# Fitting an antibody to the helices of an ECF sigma factor sensor

Greasy and charged side chains lie close together on this helical surface, so a binder has to cover the first kind without stripping water from the second and leaving them unpaired. The target is a sensor of an ECF-type sigma factor from Cytophagales, and the binder is an antibody Fv. Every structure and binding effect here is a model prediction, not an experimental finding.

Target sequence: MAQNRQASRERIETAKIGFITNRLNLTSEQASTFWPVYNAYEDKKQQIRQSLRKLKSANTALTAPDDALMNNLKELMSLKQQEVDLEKEYLTKFLKVINPRQLTELYKTEQDFREELLKTLRERRTSPRNPN

Starting Fv: VH: EVQLQESGPSLVKPSQTLSLTCSVTGDSITFDIWNWIRKFPGNKLEYMGYIFLSGLINYNPSLKSRISITRDTSKNQYYLQLNSVTTEDTATYYCARGGYTPGLEYWGQGTTLTVSS VL: DVLMTQTPLSLPVSLGDQASISCRSSQSLYHSKLGNVLEWYLQKPGQSPKLLIYKASNRASGVPDRFSGSGSGTDFTLKISRVEAEDLGVYYCFQGLHFPYTFGAGTKLELK

Predicted starting complex, target first:
């Protein structure tokens, strides 16, 4: 049911926010300045990932002309560069609102969340209810 | 409809390990927050901890050396283990699903545990 | 740990009265993304706690509109506009922002 999937995604997202808050041991003052920076970072990161998905879904099969393939390769490199530029920009912005120990913990927390989500998805694949 | 049910012993001796099971029906435990809460004699509630996904766990620091929360998605169950119990661990234990938005929506019926020699 | 102070601890009422319960936290419960992470629960004898209010003012599904929550930061209030017999029991406030999460001591709503 579409409402159940949306409710589950919202709980996962809010649980991640709570988990980050607790792991970084953010003060109330830090939280008020940190979360706007984090939200802007996540928004920009998602935009780049959306562009990557659009590039892949353009169905650029090897039957396409060489010019089209070359344009896709150039765009791929540009998107990879944008990812690096984003990380450099936000390293500076995060350090204005949290300390380096907290920022290291943020990166480790993001990695832990990703790894646990992947483990959970593997466990789901042993269920007959995996939708695709 | 989502339902939770606690099971386990009603009596445990001091220094032993308490082990409780929460059985969940009506939805998968794969993607939500799964909590343990207890109520002491005198009606005081204590939040014990949660498991989110397979390994994102928080324990109340007052219990940190004694508590373990795990899950088994193939059985759709999650578990509480509390080591080295004392009479101060006598309580009704609840499992609950949720947190944040909208909060702890679904609770088990509770299981009363007495720690006594 | 965040201390949650409820007042009063016992609230005798007649059916049809308005009831008001206060909850004060020792730290702000406001989070810029999560809002005020303050919840109200009712526990009737022999039953599990039931969620009434989340984010300080949002009624949970199936909760009658005679229940309303208000407040922000450290000061919160639950109001019942017309108490019914089914509303009797112990009310708890709960903060879910600062781990470990904590409950208030409870307010027993009972008949005079």

Numbering is sequential along each chain, and antibody residues are labelled heavy or light. At the start, heavy F52, L53 and L56 in CDR-H2 cover a patch that includes target I12, F19, F113 and L117, while heavy D32 forms a salt bridge with target R11. Each variant is built on the baseline, the best design so far.

## 1. Heavy S54Y + heavy T101Y

Heavy S54Y + heavy T101Y is predicted to bind far worse than the baseline. Heavy S54 hydrogen-bonds to target E116, and heavy T101 only grazes target R11. The tyrosines may be too bulky, but the variant has no reliable pose to show it.

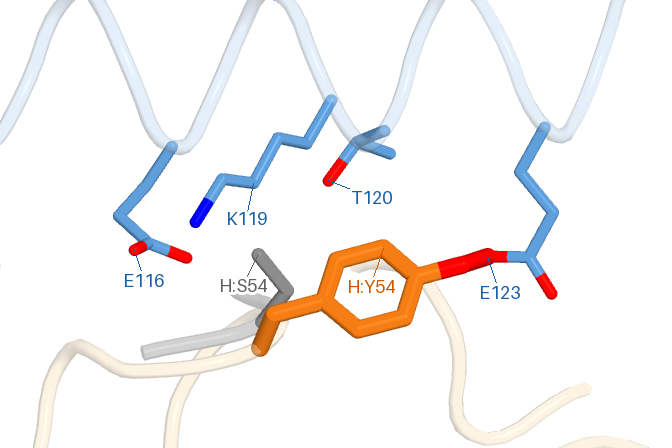
Heavy S54Y near target E116, K119, T120 and E123, with the old side chain gray, the new one orange and the target blue. Throughout, dashed lines are the polar contacts of just the one model drawn; only those that persist from model to model count as bonds in the text.

## 2. Heavy F52M + light K33M

The heavy F52M + light K33M variant loses much of its predicted affinity. Heavy F52 lies against target I12, A15 and F113, whereas light K33 has no lasting contact. Losing the rigid aromatic ring is the likelier cause, though no dependable complex emerges.

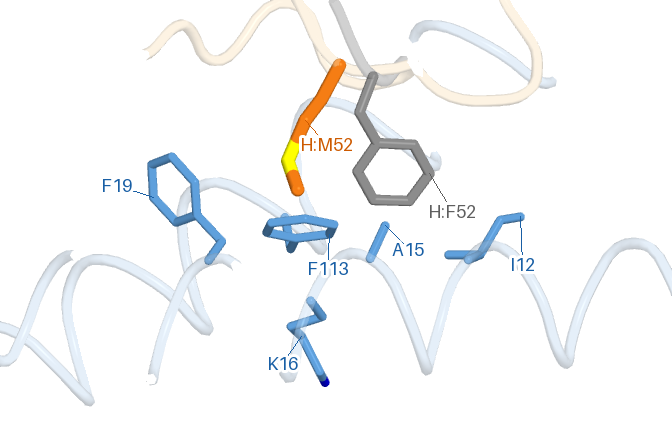
Heavy F52M among target I12, A15, K16, F19 and F113.

## 3. Heavy L53M + heavy G55F

Heavy L53M + heavy G55F is expected to associate far less readily than the baseline. Heavy L53 rests on target E116, L117 and T120, and the heavy G55 backbone hydrogen-bonds to E116. So close an approach may leave no room for phenylalanine, but the new pose is too uncertain to read.

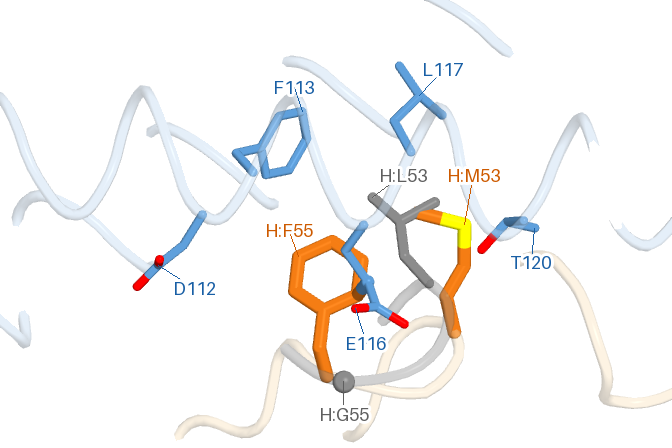
Heavy L53M + heavy G55F beside target D112, F113, E116, L117 and T120.

## 4. Heavy L53P + heavy R97Y

With heavy L53P + heavy R97Y, predicted binding weakens. Proline gives up the leucine's packing and only brushes target E116 and T120. The pose shifts, pulling heavy F52 off target I12 and heavy L56 off target F113 and E116. The tyrosine removes a positive charge beside target R11, but any relief is apparently outweighed.

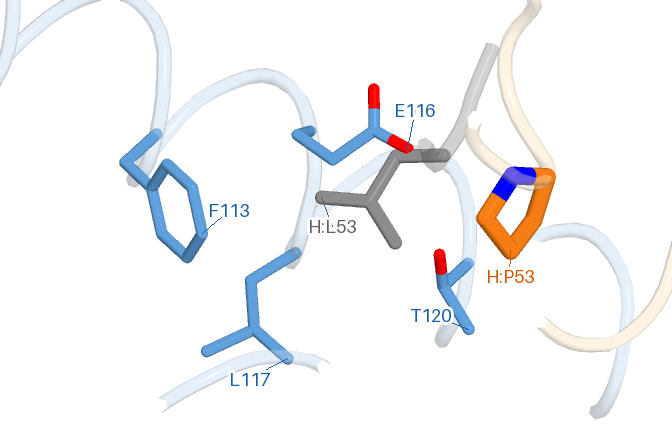
Heavy L53P near target F113, E116, L117 and T120.

## 5. Heavy S54G

Heavy S54G makes the stronger binder in the model. Glycine surrenders the hydrogen bond to target E116, yet in the shifted pose heavy Y100 reaches target G18 and light Y101 hydrogen-bonds to target N22. A smaller, more flexible residue probably lets the Fv seat better, consistent with the earlier setback involving tyrosine here. This becomes the baseline.

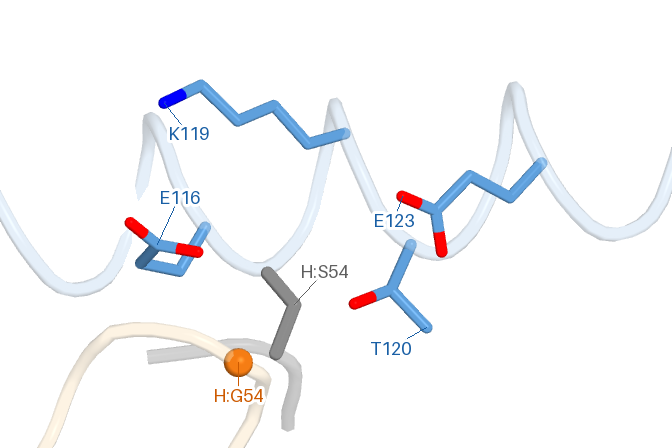
Heavy S54G near target E116, K119, T120 and E123.

## 6. Heavy T30S + light S32I

After heavy T30S + light S32I, computed binding improves. In CDR-L1, where serine skimmed target A31 and W35, isoleucine packs against target S32 and W35, a natural partner for the indole ring. Heavy S30 keeps target R124 but releases T120, and framework heavy T73 gains a hydrogen bond to target E123. The isoleucine looks the likelier contributor, but neither substitution is tested alone. Both carry forward.

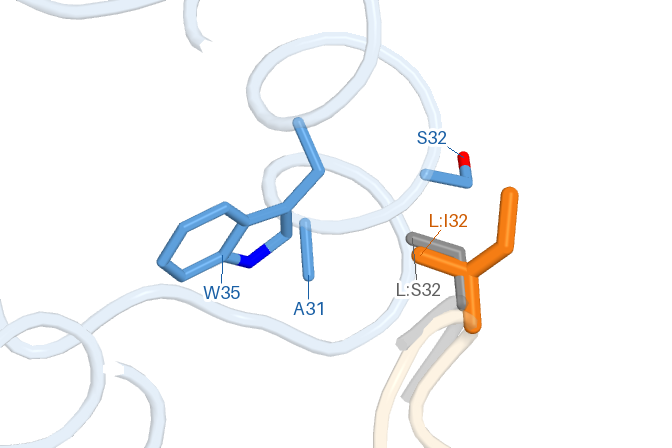
Light S32I beside target A31, S32 and W35.

## 7. Heavy Y50F + heavy L56Y

Heavy Y50F + heavy L56Y scores far below the baseline in predicted binding. Phenylalanine lacks the hydroxyl for heavy Y50's hydrogen bond to target N22, and tyrosine may crowd the space heavy L56 fills against target F19, D112, F113 and E116. Without a credible pose, either could be responsible.

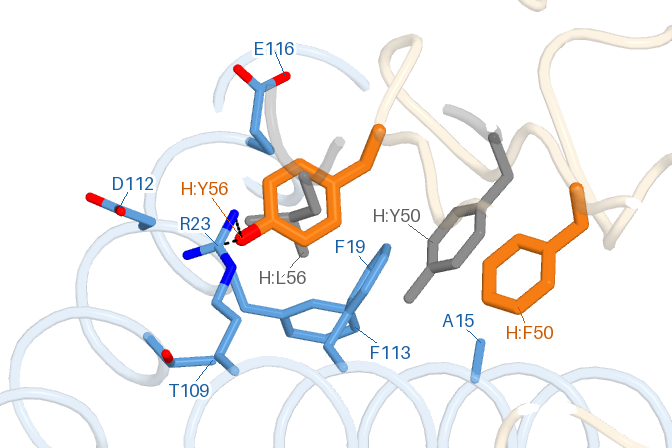
Heavy Y50F + heavy L56Y among target A15, F19, R23, T109, D112, F113 and E116.

## 8. Heavy L53Y + heavy R97S

The heavy L53Y + heavy R97S variant loses predicted affinity. The tyrosine keeps target T120 but trades F113 and L117 for I12, while the serine has no stable contact. As the pose moves, heavy F31 leaves target I12, L117 and L121. A new salt bridge from heavy D27 to target R129 seems poor compensation for that hydrophobic packing.

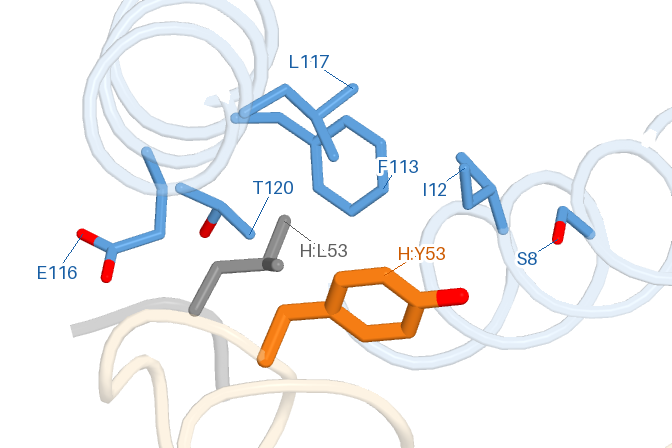
Heavy L53Y near target S8, I12, F113, E116, L117 and T120.

## 9. Heavy N58S + heavy Y100R

Heavy N58S + heavy Y100R should, by the model, associate much less readily. The shorter serine loses heavy N58's hydrogen bond to target R23. In CDR-H3, arginine bonds to the target T14 backbone but no longer covers G18. Hydrogen bonds from heavy I57, R71 and T73 also disappear, suggesting that the interface loosens broadly.

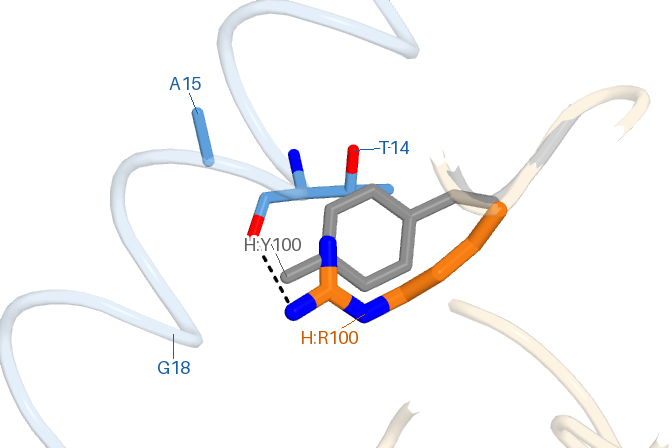
Heavy Y100R beside target T14, A15 and G18, with the old binder laid onto the new pose.

## 10. Heavy F31Y + heavy R97H

With heavy F31Y + heavy R97H, modelled binding weakens sharply. Heavy Y31 retains target T120 and R124 but loses I12, L117 and L121, and the histidine finds no steady partner. The pose shifts, breaking hydrogen bonds to target R23 and T120. Every replacement of heavy R97 has accompanied a shifted, poorer pose, so it may matter despite its like-charged neighbour, target R11.

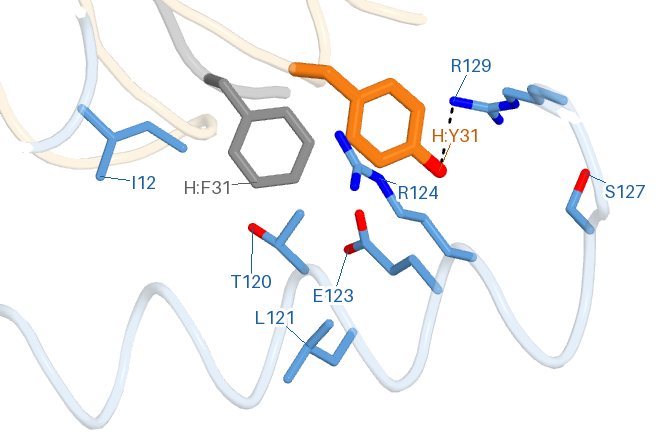
Heavy F31Y among target I12, T120, L121, E123, R124, S127 and R129.

## 11. Heavy S30Y + light K33Q

Heavy S30Y + light K33Q gives the stronger predicted binder. Serine reached only target R124, whereas tyrosine spans T120, E123 and R124, plausibly lying along their nonpolar portions. Glutamine keeps the packing that light K33 has by now acquired on target I17 and W35, without the charge. Either could help, and both enter the baseline.

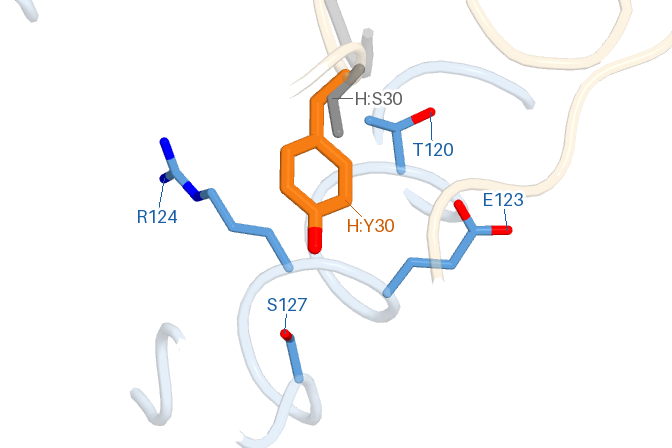
Heavy S30Y against target T120, E123, R124 and S127.

## 12. Heavy L56V + light Q33L

After heavy L56V + light Q33L, computed binding deteriorates. The shorter valine misses target D112, while the leucine adds N39 to its contacts with target I17 and W35. Elsewhere, heavy Y50 leaves target F19, light I32 leaves target S32, and light Y30 loses its backbone hydrogen bond to target S28. These scattered losses may outweigh the added contact.

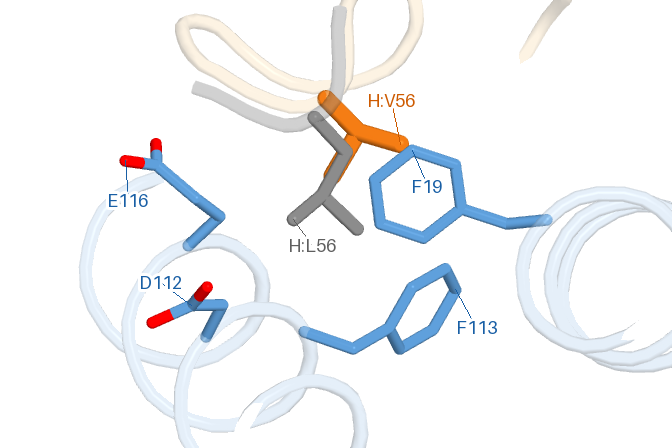
Heavy L56V beside target F19, D112, F113 and E116.

## 13. Heavy F31Y + light I32P

Heavy F31Y + light I32P is predicted to be about equivalent to the baseline, which stays. This time heavy Y31 loses only target L121, so the hydroxyl alone probably does not explain variant 10. Proline keeps target W35 and swaps target S32 for A31, although light Y30 loses its bond to target S28.

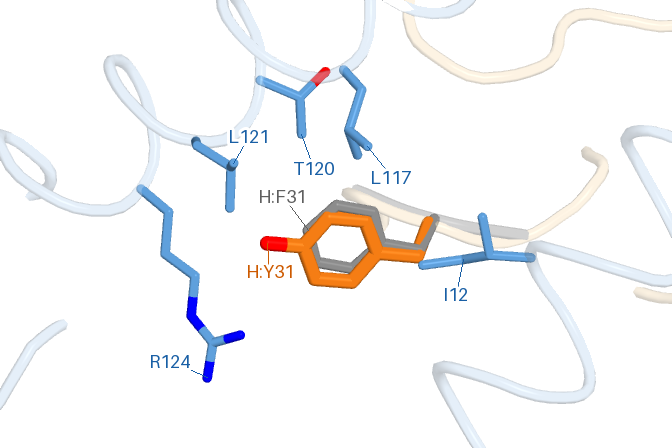
Heavy F31Y against target I12, L117, T120, L121 and R124.

## 14. Light S28I + light F99S

The light S28I + light F99S variant roughly keeps its predicted affinity and is not adopted. Isoleucine firms up a glancing contact with target S28, while serine largely gives up the phenylalanine's packing on target N22. The effects may cancel, or both may be small.

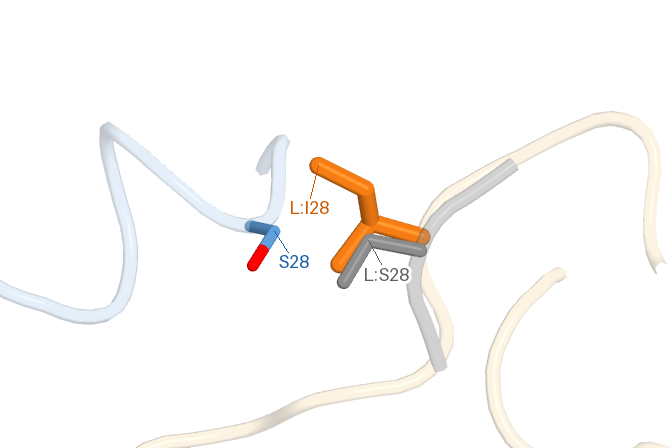
Light S28I next to target S28.

## 15. Heavy Y30T + light I32S

Heavy Y30T + light I32S is expected to associate far less readily than the baseline. Both positions revert to their starting residues. Threonine holds only target T120, and serine merely grazes target A31, S32 and W35. Light Y30 again loses its bond to target S28. Together, the larger side chains appear to matter, though their shares cannot be separated.

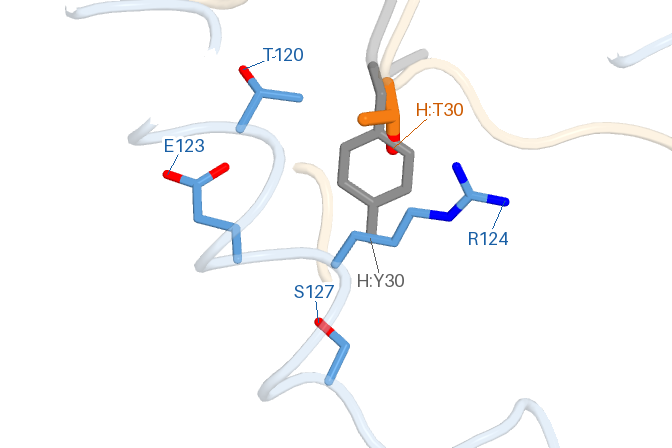
Heavy Y30T near target T120, E123, R124 and S127.

## What the target asks of a binder

The best design is variant 11, carrying heavy T30Y + heavy S54G + light S32I + light K33Q. It is predicted to bind far better than the start, with a confidently modelled interface.

Final Fv: VH: EVQLQESGPSLVKPSQTLSLTCSVTGDSIYFDIWNWIRKFPGNKLEYMGYIFLGGLINYNPSLKSRISITRDTSKNQYYLQLNSVTTEDTATYYCARGGYTPGLEYWGQGTTLTVSS VL: DVLMTQTPLSLPVSLGDQASISCRSSQSLYHIQLGNVLEWYLQKPGQSPKLLIYKASNRASGVPDRFSGSGSGTDFTLKISRVEAEDLGVYYCFQGLHFPYTFGAGTKLELK

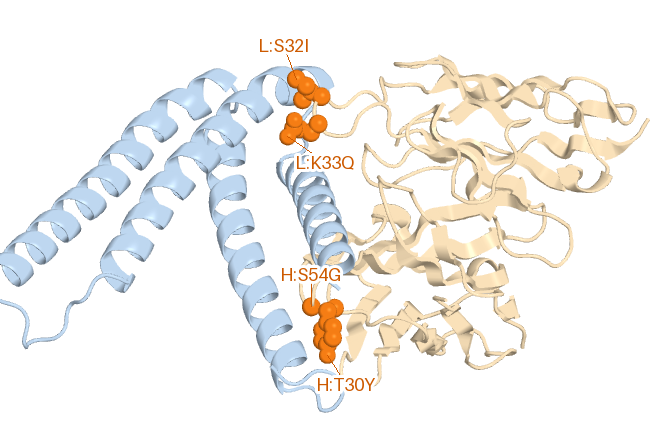
The final complex, target pale blue and binder pale orange, with side chains that differ from the start as orange spheres.

The predictions favor a hydrophobic core over target I12, F19, F113 and L117, built from aromatics at heavy 31, 50 and 52 and leucines at heavy 53 and 56. Beside target E116 they favor glycines at heavy 54 and 55. Around that core, they prefer tyrosine at heavy 30 along target T120, E123 and R124, and a nonpolar residue at light 32 with glutamine at light 33 against target W35. Heavy Y100 covers target T14 and G18, while heavy D32 and R71 pair with target R11 and E123.

The models discourage adding bulk at heavy 54 to 56, trimming the CDR-H2 leucines, shrinking heavy 30 and light 32 together, or replacing heavy R97 merely because its charge looks misplaced. Only heavy S54G is tested alone, so the other preferences are inferred from paired substitutions and modelled contacts.